# Mutating a minibinder against a GIY-YIG nuclease family protein

The target was a GIY-YIG nuclease family protein from Bacteroidota.

Target sequence: MKQEFVVYILYSVKNKKTYVGITNNLIERFKSHNERGHGWTQKYRPWIVVWVEFFQDKEKARKKERYFKSGSGHYAKIKIIHDFLQTSGSYSSDS

Starting minibinder: MSRAELIEYLANIDFDDFDDFLATLREYFPGLTPEERTSILREVMAELNRRYLREYRRRRRRRRQ

This is the structural model for those sequences.
Amino acid sequence: MKQEFVVYILYSVKNKKTYVGITNNLIERFKSHNERGHGWTQKYRPWIVVWVEFFQDKEKARKKERYFKSGSGHYAKIKIIHDFLQTSGSYSSDS
Amino acid sequence: MSRAELIEYLANIDFDDFDDFLATLREYFPGLTPEERTSILREVMAELNRRYLREYRRRRRRRRQ
Repeated sequence: MKQEFVVYILYSVKNKKTYVGITNNLIERFKSHNERGHGWTQKYRPWIVVWVEFFQDKEKARKKERYFKSGSGHYAKIKIIHDFLQTSGSYSSDS
Repeated sequence: MSRAELIEYLANIDFDDFDDFLATLREYFPGLTPEERTSILREVMAELNRRYLREYRRRRRRRRQ
């Protein structure tokens, strides 16, 4: 069975926090962060998805996740969020 | 089923995994390219974004009273 790995970035418009993750079920994981999860991300709801990237190779997906979590990847995340909010306008009404 | 109807339908489903999502897409739109499937997923995510922000704004108005 062929599986795809998705690297995603969430943004908390209320708190200006980011979350980087990997999943094989993006829709359910996103709903869990906003609706059902009891962990760290519950405090910063609502979350929006600002980045989605597909990989066929788990190690390549993990490398991209590590990049976004690193100091070098910080600039990339900031640009992704900035571009997303400017294109989407309505998401940035309070920040 | 139109594209807009498909997006709303998919946004309402709790999929078991990504293969389940892909199988659903194949049923309604056989022959989609990987790029077209990715585009549909992005539209589903955008719809979910809108729903969560709308619910958040509604809850804030209610809590002020």

All structures and binding changes described here were computed predictions, not laboratory observations.

1. The first mutant changed binder aspartate 16 to arginine, aspartate 19 to asparagine and arginine 64 to leucine. With these mutations, predicted binding appeared enhanced, and the mutant became the template, the design on which further mutations were made. Loop residue 16 kept its backbone hydrogen bond to target Asn25, residue 19 stopped grazing target Met1 and Lys2, and residue 64 had no lasting contact either way. The contacts did not explain the gain.

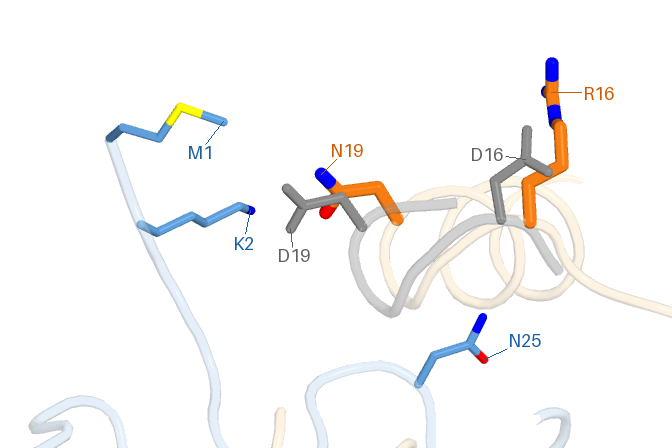
Aspartate 16 to arginine and aspartate 19 to asparagine, with old side chains gray, new ones orange, and target Met1, Lys2 and Asn25 blue. In every panel, a dashed line is a polar contact in that particular model; the text goes by what most predictions agree on, which may be fewer bonds.

2. Changing arginine 16 to glutamine and leucine 48 to tyrosine would, on this prediction, make binding much weaker. In the binder's third helix, Leu48 had rested against target Phe30 and Lys31. Tyrosine met target Ile27 instead, and binder Ala11 lost its backbone hydrogen bond to Lys31, suggesting that the ring fitted poorly in leucine's place.

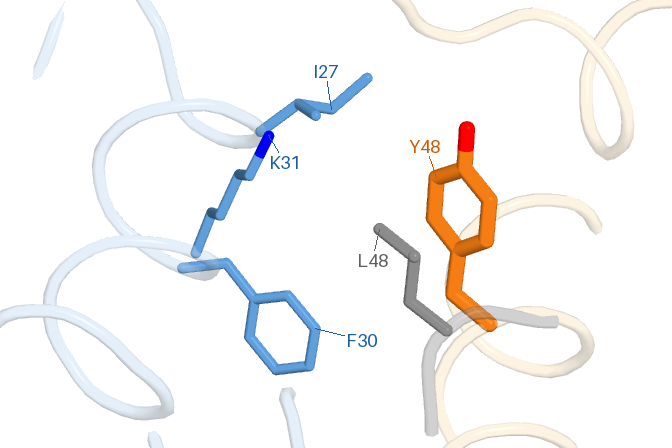
Leucine 48 to tyrosine, with target Ile27, Phe30 and Lys31.

3. I'd call threonine 38 to isoleucine with arginine 57 to leucine neutral for predicted binding, and the template stayed. Both sat in the third helix. Isoleucine covered target Phe54 as threonine had, while leucine gave up faint contacts with target Tyr91, Ser92 and Ser95. Binder Arg42 also lost its hydrogen bond to the backbone of target Val52, at no evident net cost.

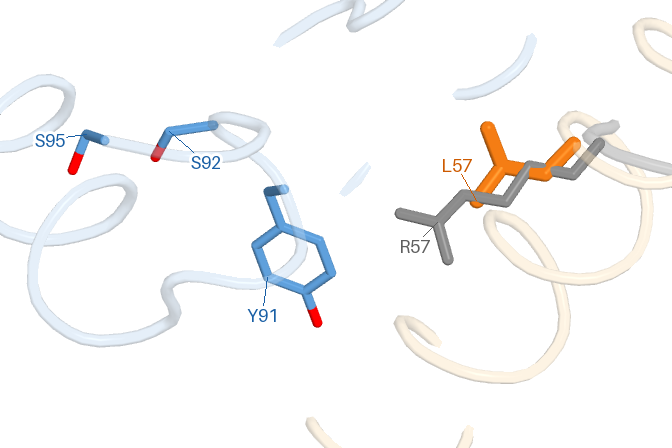
Arginine 57 to leucine, with target Tyr91, Ser92 and Ser95.

4. From what the model said, isoleucine 13 to phenylalanine with phenylalanine 18 to tryptophan likely diminished binding. Tryptophan, in the second helix, still lay against target Glu4 and Phe54. The binder's loop, however, lost both the backbone hydrogen bond from residue 13 and the salt bridge from Asp14 to target Lys31, which may account for the decline.

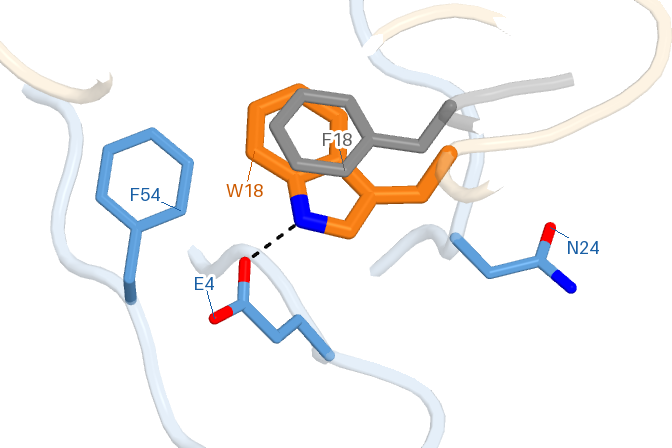
Phenylalanine 18 to tryptophan, with target Glu4, Asn24 and Phe54.

5. With leucine 48 to histidine and leucine 53 to phenylalanine, modelled affinity probably sank below the template's. Histidine touched target Ile27 and Phe30 but left Lys31, which also lost its hydrogen bonds to the backbone of binder Ala11 and Ile13. Farther along the third helix, residue 53 exchanged target Ile48 for Ser92, a less natural partner for a hydrophobic side chain.

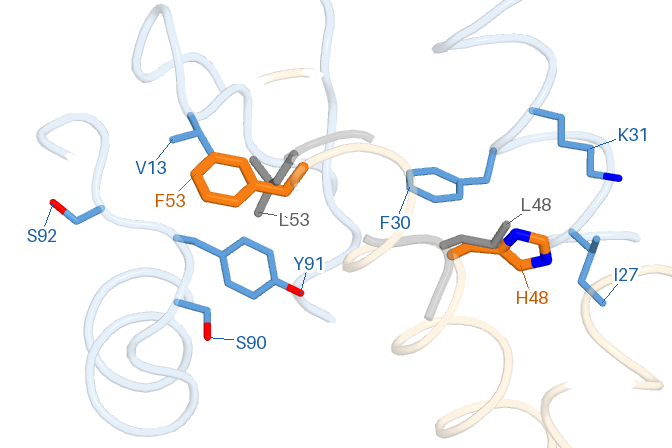
Leucine 48 to histidine and leucine 53 to phenylalanine, with target Val13, Ile27, Phe30, Lys31, Tyr91 and Ser92.

6. In the presence of arginine 42 to isoleucine, asparagine 49 to isoleucine and tyrosine 56 to aspartate, computed binding appeared greatly diminished. The mutant could not be placed reliably on the target. Binder Arg42 and Asn49 had hydrogen-bonded to the backbone of target Val52 and Val49, which isoleucine side chains cannot do, and binder Tyr56 had covered target Lys14 and Pro46. Any of these could have mattered.

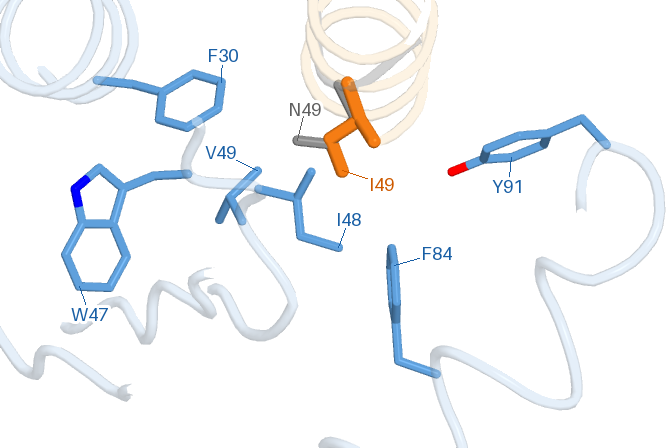
Asparagine 49 to isoleucine, overlaid on the template's pose, with target Phe30, Trp47, Ile48 and Val49.

7. Mutating asparagine 12 to aspartate, tyrosine 52 to phenylalanine and arginine 57 to serine was predicted to make binding far weaker. The ring at 52 stayed against target Phe30, Asn34 and Glu35, but without its hydroxyl it lost the hydrogen bond to Glu35. Binder residues 12 and 57 shed only glancing contacts, though their mutations also made the binder more negative, so the hydroxyl was just one suspect.

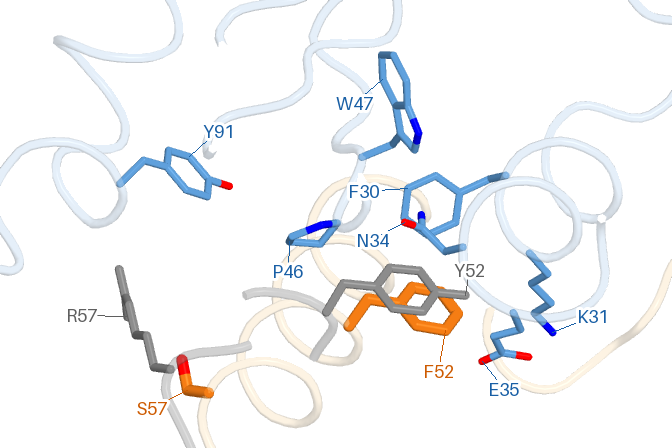
Tyrosine 52 to phenylalanine and arginine 57 to serine, with target Phe30, Asn34, Glu35 and Tyr91.

8. I'd call arginine 16 to glutamine with methionine 45 to tryptophan a heavy loser for predicted binding. Residue 16 kept its backbone bond. In the third helix, Met45 had spanned a hydrophobic patch of target Leu26, Ile27, Phe30 and Val49. Tryptophan reached target Val52 but abandoned Ile27 and Phe30, perhaps because a rigid ring could not follow the surface as methionine did.

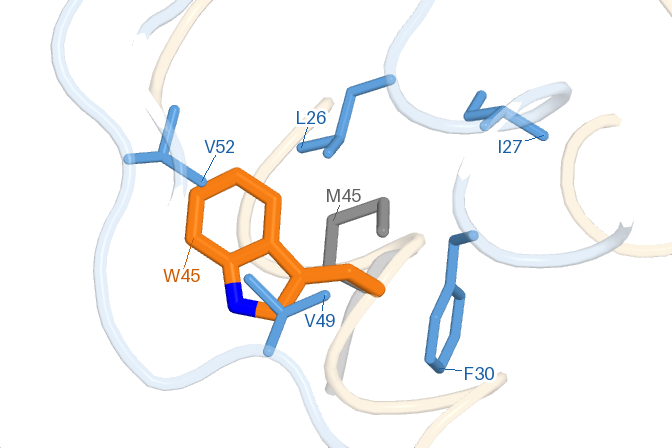
Methionine 45 to tryptophan, with target Leu26, Ile27, Phe30, Val49 and Val52.

9. According to the model, phenylalanine 15 to methionine with tyrosine 56 to valine likely diminished binding sharply. Loop residue 15 let go of target Ile27 and Glu28, and the short valine reached target Pro46 but no longer Lys14. Binder Asp14 also lost its salt bridge to target Lys31. Both aromatic rings may have offered coverage that their replacements lacked.

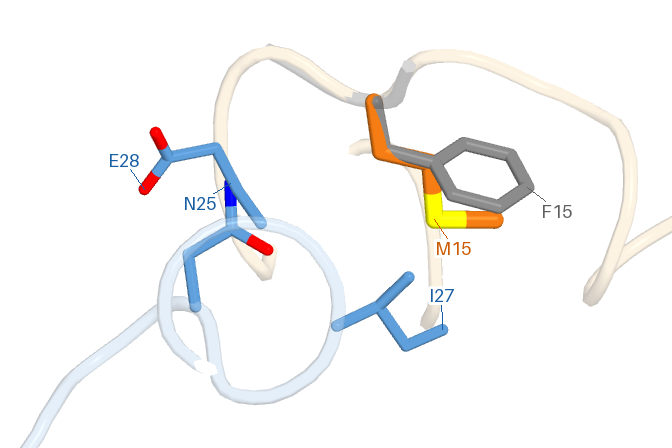
Phenylalanine 15 to methionine, with target Asn25, Ile27 and Glu28.

10. With alanine 11 to leucine, leucine 48 to isoleucine and arginine 61 to lysine, computed affinity probably fell far below the template's. No trustworthy bound arrangement emerged. Binder Ala11, in the first helix, and Leu48 had both met target Lys31, whereas residue 61 had no stable partner. Extra bulk or altered branching around that lysine was a plausible cause.

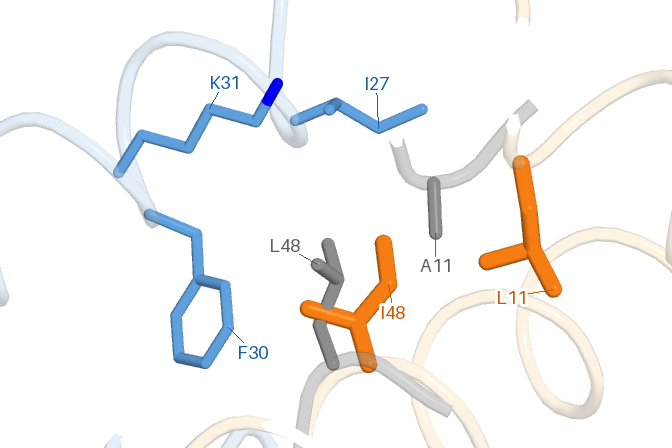
Alanine 11 to leucine and leucine 48 to isoleucine, with target Ile27, Phe30 and Lys31.

11. In the presence of isoleucine 13 to glutamate and methionine 45 to serine, modelled binding appeared diminished. Glutamate preserved the loop's backbone bond to target Lys31. Serine retained only target Val49 from methionine's hydrophobic patch, and was probably too small and polar to cover the rest.

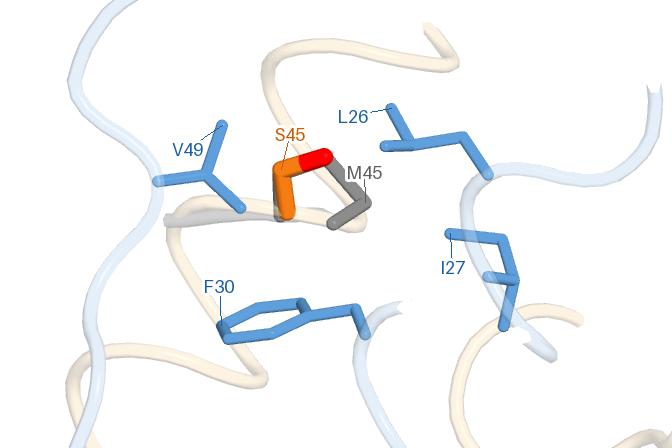
Methionine 45 to serine, with target Leu26, Ile27, Phe30 and Val49.

12. On this prediction, phenylalanine 15 to tyrosine with arginine 61 to alanine would make binding weaker. Tyrosine kept the contacts with target Asn25 and Ile27 but lost a backbone bond to Glu28, and binder Met45 slipped off Ile27. Residue 61 remained without a steady partner. These modest shifts did not show which mutation was responsible.

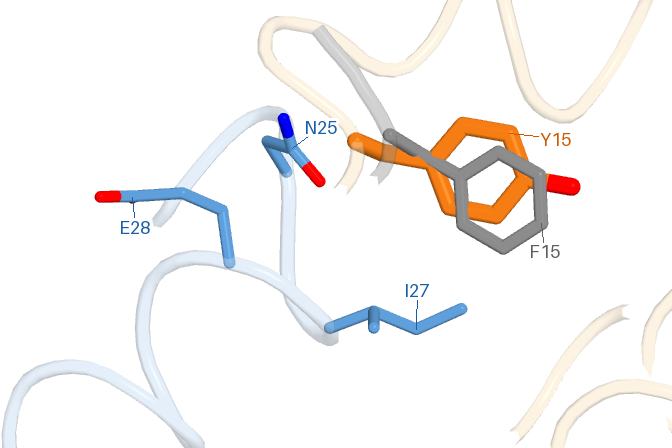
Phenylalanine 15 to tyrosine, with target Asn25, Ile27 and Glu28.

13. I'd rate arginine 16 to tyrosine with asparagine 49 to lysine a major loser for predicted binding. The model found no convincing placement. Residue 16 had bonded through its backbone, but binder Asn49 had nestled against target Ile48 and used its side chain to bond to the backbone of target Val49. A long, charged lysine presumably suited that spot poorly.

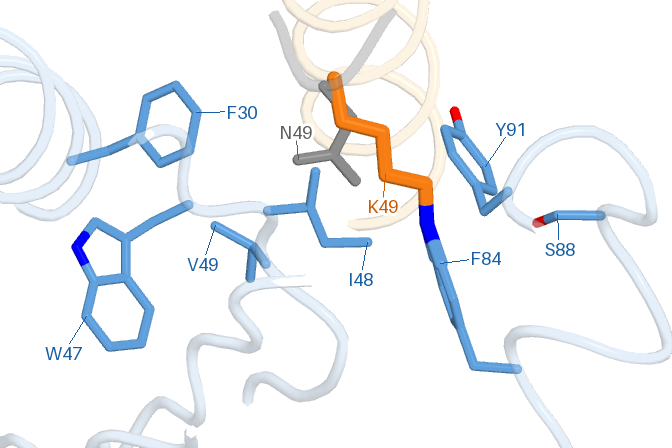
Asparagine 49 to lysine, with target Phe30, Trp47, Ile48, Val49 and Tyr91.

14. From what the model said, phenylalanine 18 to leucine, threonine 38 to isoleucine and leucine 48 to valine together likely diminished binding a great deal. The new residues at 18 and 38 actually touched more of the target. Valine, however, fell short of target Lys31, and binder Ala11 and Ile13 lost their backbone bonds to it. Added contact elsewhere apparently could not compensate.

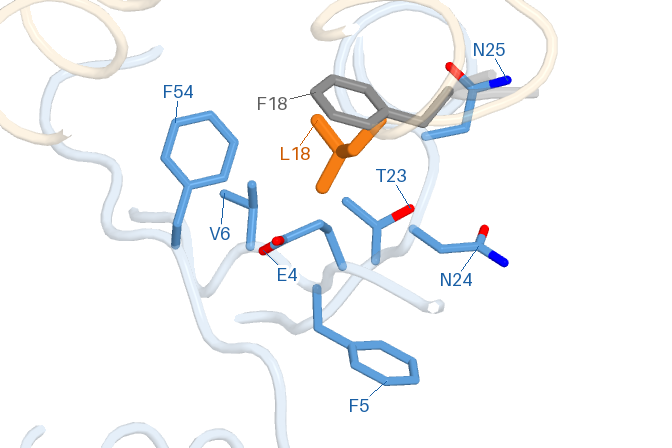
Phenylalanine 18 to leucine, with target Glu4, Phe5, Val6, Asn24 and Phe54.

15. With leucine 41 to isoleucine and arginine 61 to histidine, predicted affinity probably dropped below the template's. Residue 61 again made no lasting contact. In the third helix, residue 41 had bridged target Ile27 and Phe54, but isoleucine held only Phe54, and binder Phe15 also left Ile27. Branching nearer the backbone may have cost the necessary reach.

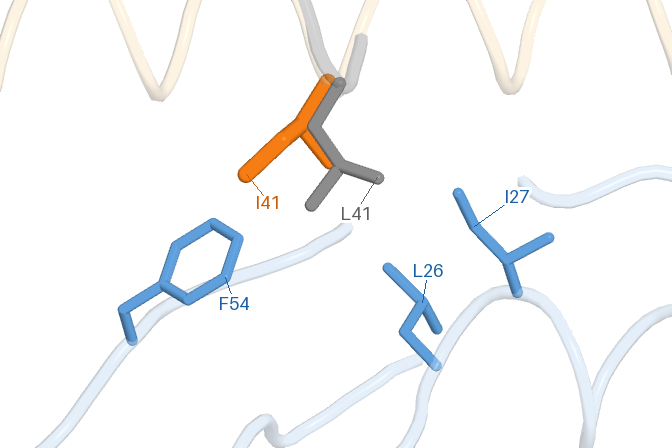
Leucine 41 to isoleucine, with target Leu26, Ile27 and Phe54.

16. In the presence of asparagine 49 to tyrosine and tyrosine 52 to glutamine, computed binding appeared severely diminished. Glutamine preserved the contacts at 52, including the hydrogen bond to target Glu35. The new tyrosine spread across target Phe30, Pro46, Trp47, Ile48 and Tyr91 but forfeited the bond to the Val49 backbone. Binder Ala11, Ile13 and Asp14 all lost their bonds to target Lys31, hinting that the bulk had shifted the binder.

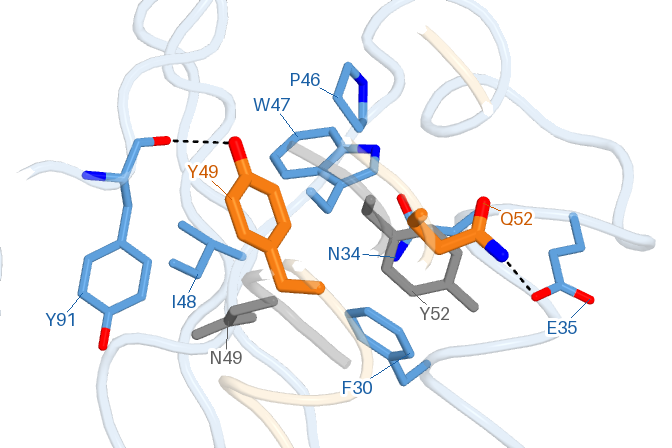
Asparagine 49 to tyrosine and tyrosine 52 to glutamine, with target Phe30, Glu35, Pro46, Trp47, Ile48 and Tyr91.

17. Changing leucine 22 to phenylalanine and proline 34 to arginine was predicted to make binding stronger, and this mutant became the template. Neither position had steadily touched the target. Now phenylalanine in the second helix leaned on target Glu4, while arginine in the third formed a salt bridge with the same acidic residue. Either or both could have helped by extending the interface.

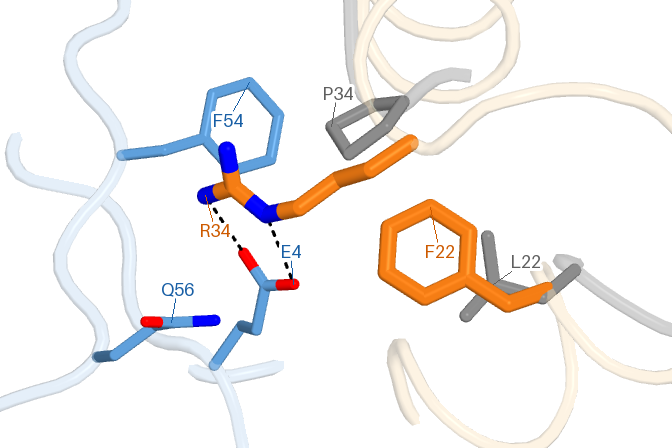
Leucine 22 to phenylalanine and proline 34 to arginine, with target Glu4, Phe54 and Gln56.

18. I'd call isoleucine 13 to arginine with phenylalanine 15 to tyrosine a winner for predicted binding, and both entered the template. The two loop positions kept their contacts with target Lys31, Asn25 and Ile27, which left the gain largely unexplained, although binder Met45 recovered a contact with target Val49. The same tyrosine had appeared in the unsuccessful mutant 12, so its companion mutation or the newer template probably mattered.

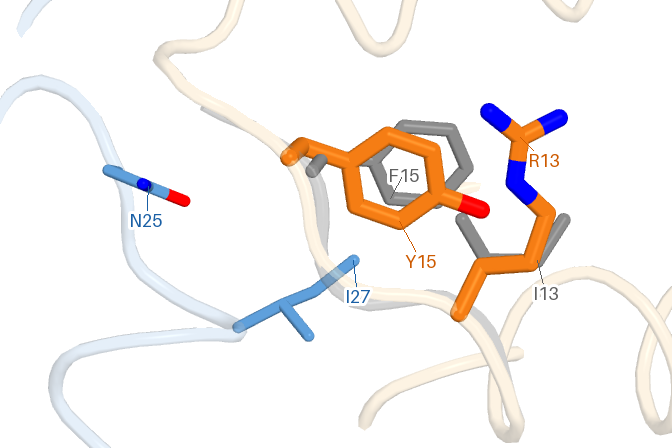
Isoleucine 13 to arginine and phenylalanine 15 to tyrosine, with target Asn25 and Ile27.

19. With phenylalanine 18 to glutamate and leucine 41 to phenylalanine, modelled affinity probably stayed level, and the template was kept. Glutamate surrendered packing against target Glu4, Phe5 and Phe54 but hydrogen-bonded to the backbone of target Asn25 and Leu26. Phenylalanine at 41 still bridged target Ile27 and Phe54, and added Leu26 and Val52. Gains and losses may have cancelled.

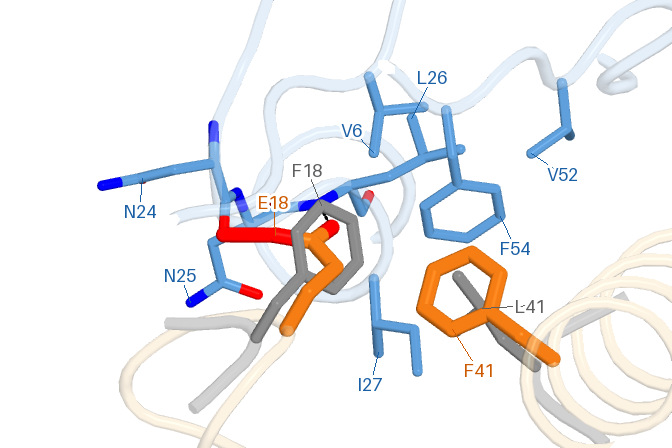
Phenylalanine 18 to glutamate and leucine 41 to phenylalanine, with target Asn25, Leu26, Ile27, Val52 and Phe54.

The best design overall was mutant 18, which combined its own mutations with those of mutants 1 and 17. It was predicted to bind far better than the starting design, with a confidently modelled interface.

Final sequence: MSRAELIEYLANRDYRDFNDFFATLREYFPGLTREERTSILREVMAELNRRYLREYRRRRRRRLQ

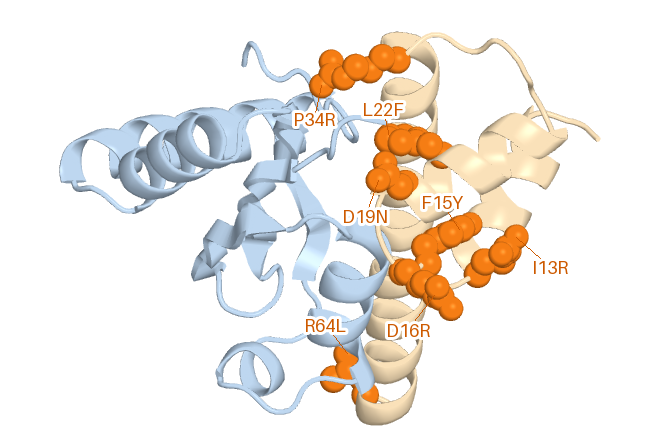
The final complex, with the target pale blue, the binder pale orange and side chains that differ from the start as orange spheres.

Because mutations always came in groups, the preferences at single positions remained inferences. The predictions favored a third helix with hydrophobic side chains long enough to cover target Leu26, Ile27, Phe30 and Phe54: leucine or possibly phenylalanine at binder position 41, flexible methionine at 45 and leucine at 48. Beyond these, they favored a compact asparagine at 49 bonding to the target backbone, tyrosine at 52 reaching target Glu35, and tyrosine at 56 over target Lys14 and Pro46.

They also favored holding target Lys31 with binder Asp14 and the backbones of residues 11 and 13, and placing an aromatic residue 15 on target Ile27. The improved designs added arginines at binder positions 13 and 16, and engaged target Glu4 with phenylalanine at 22 and arginine at 34. The changes to avoid, on these predictions, were reshaping binder residue 48, putting a bulky ring or a small polar group at 45, and sacrificing the hydrogen bond from 49, even in return for more packing.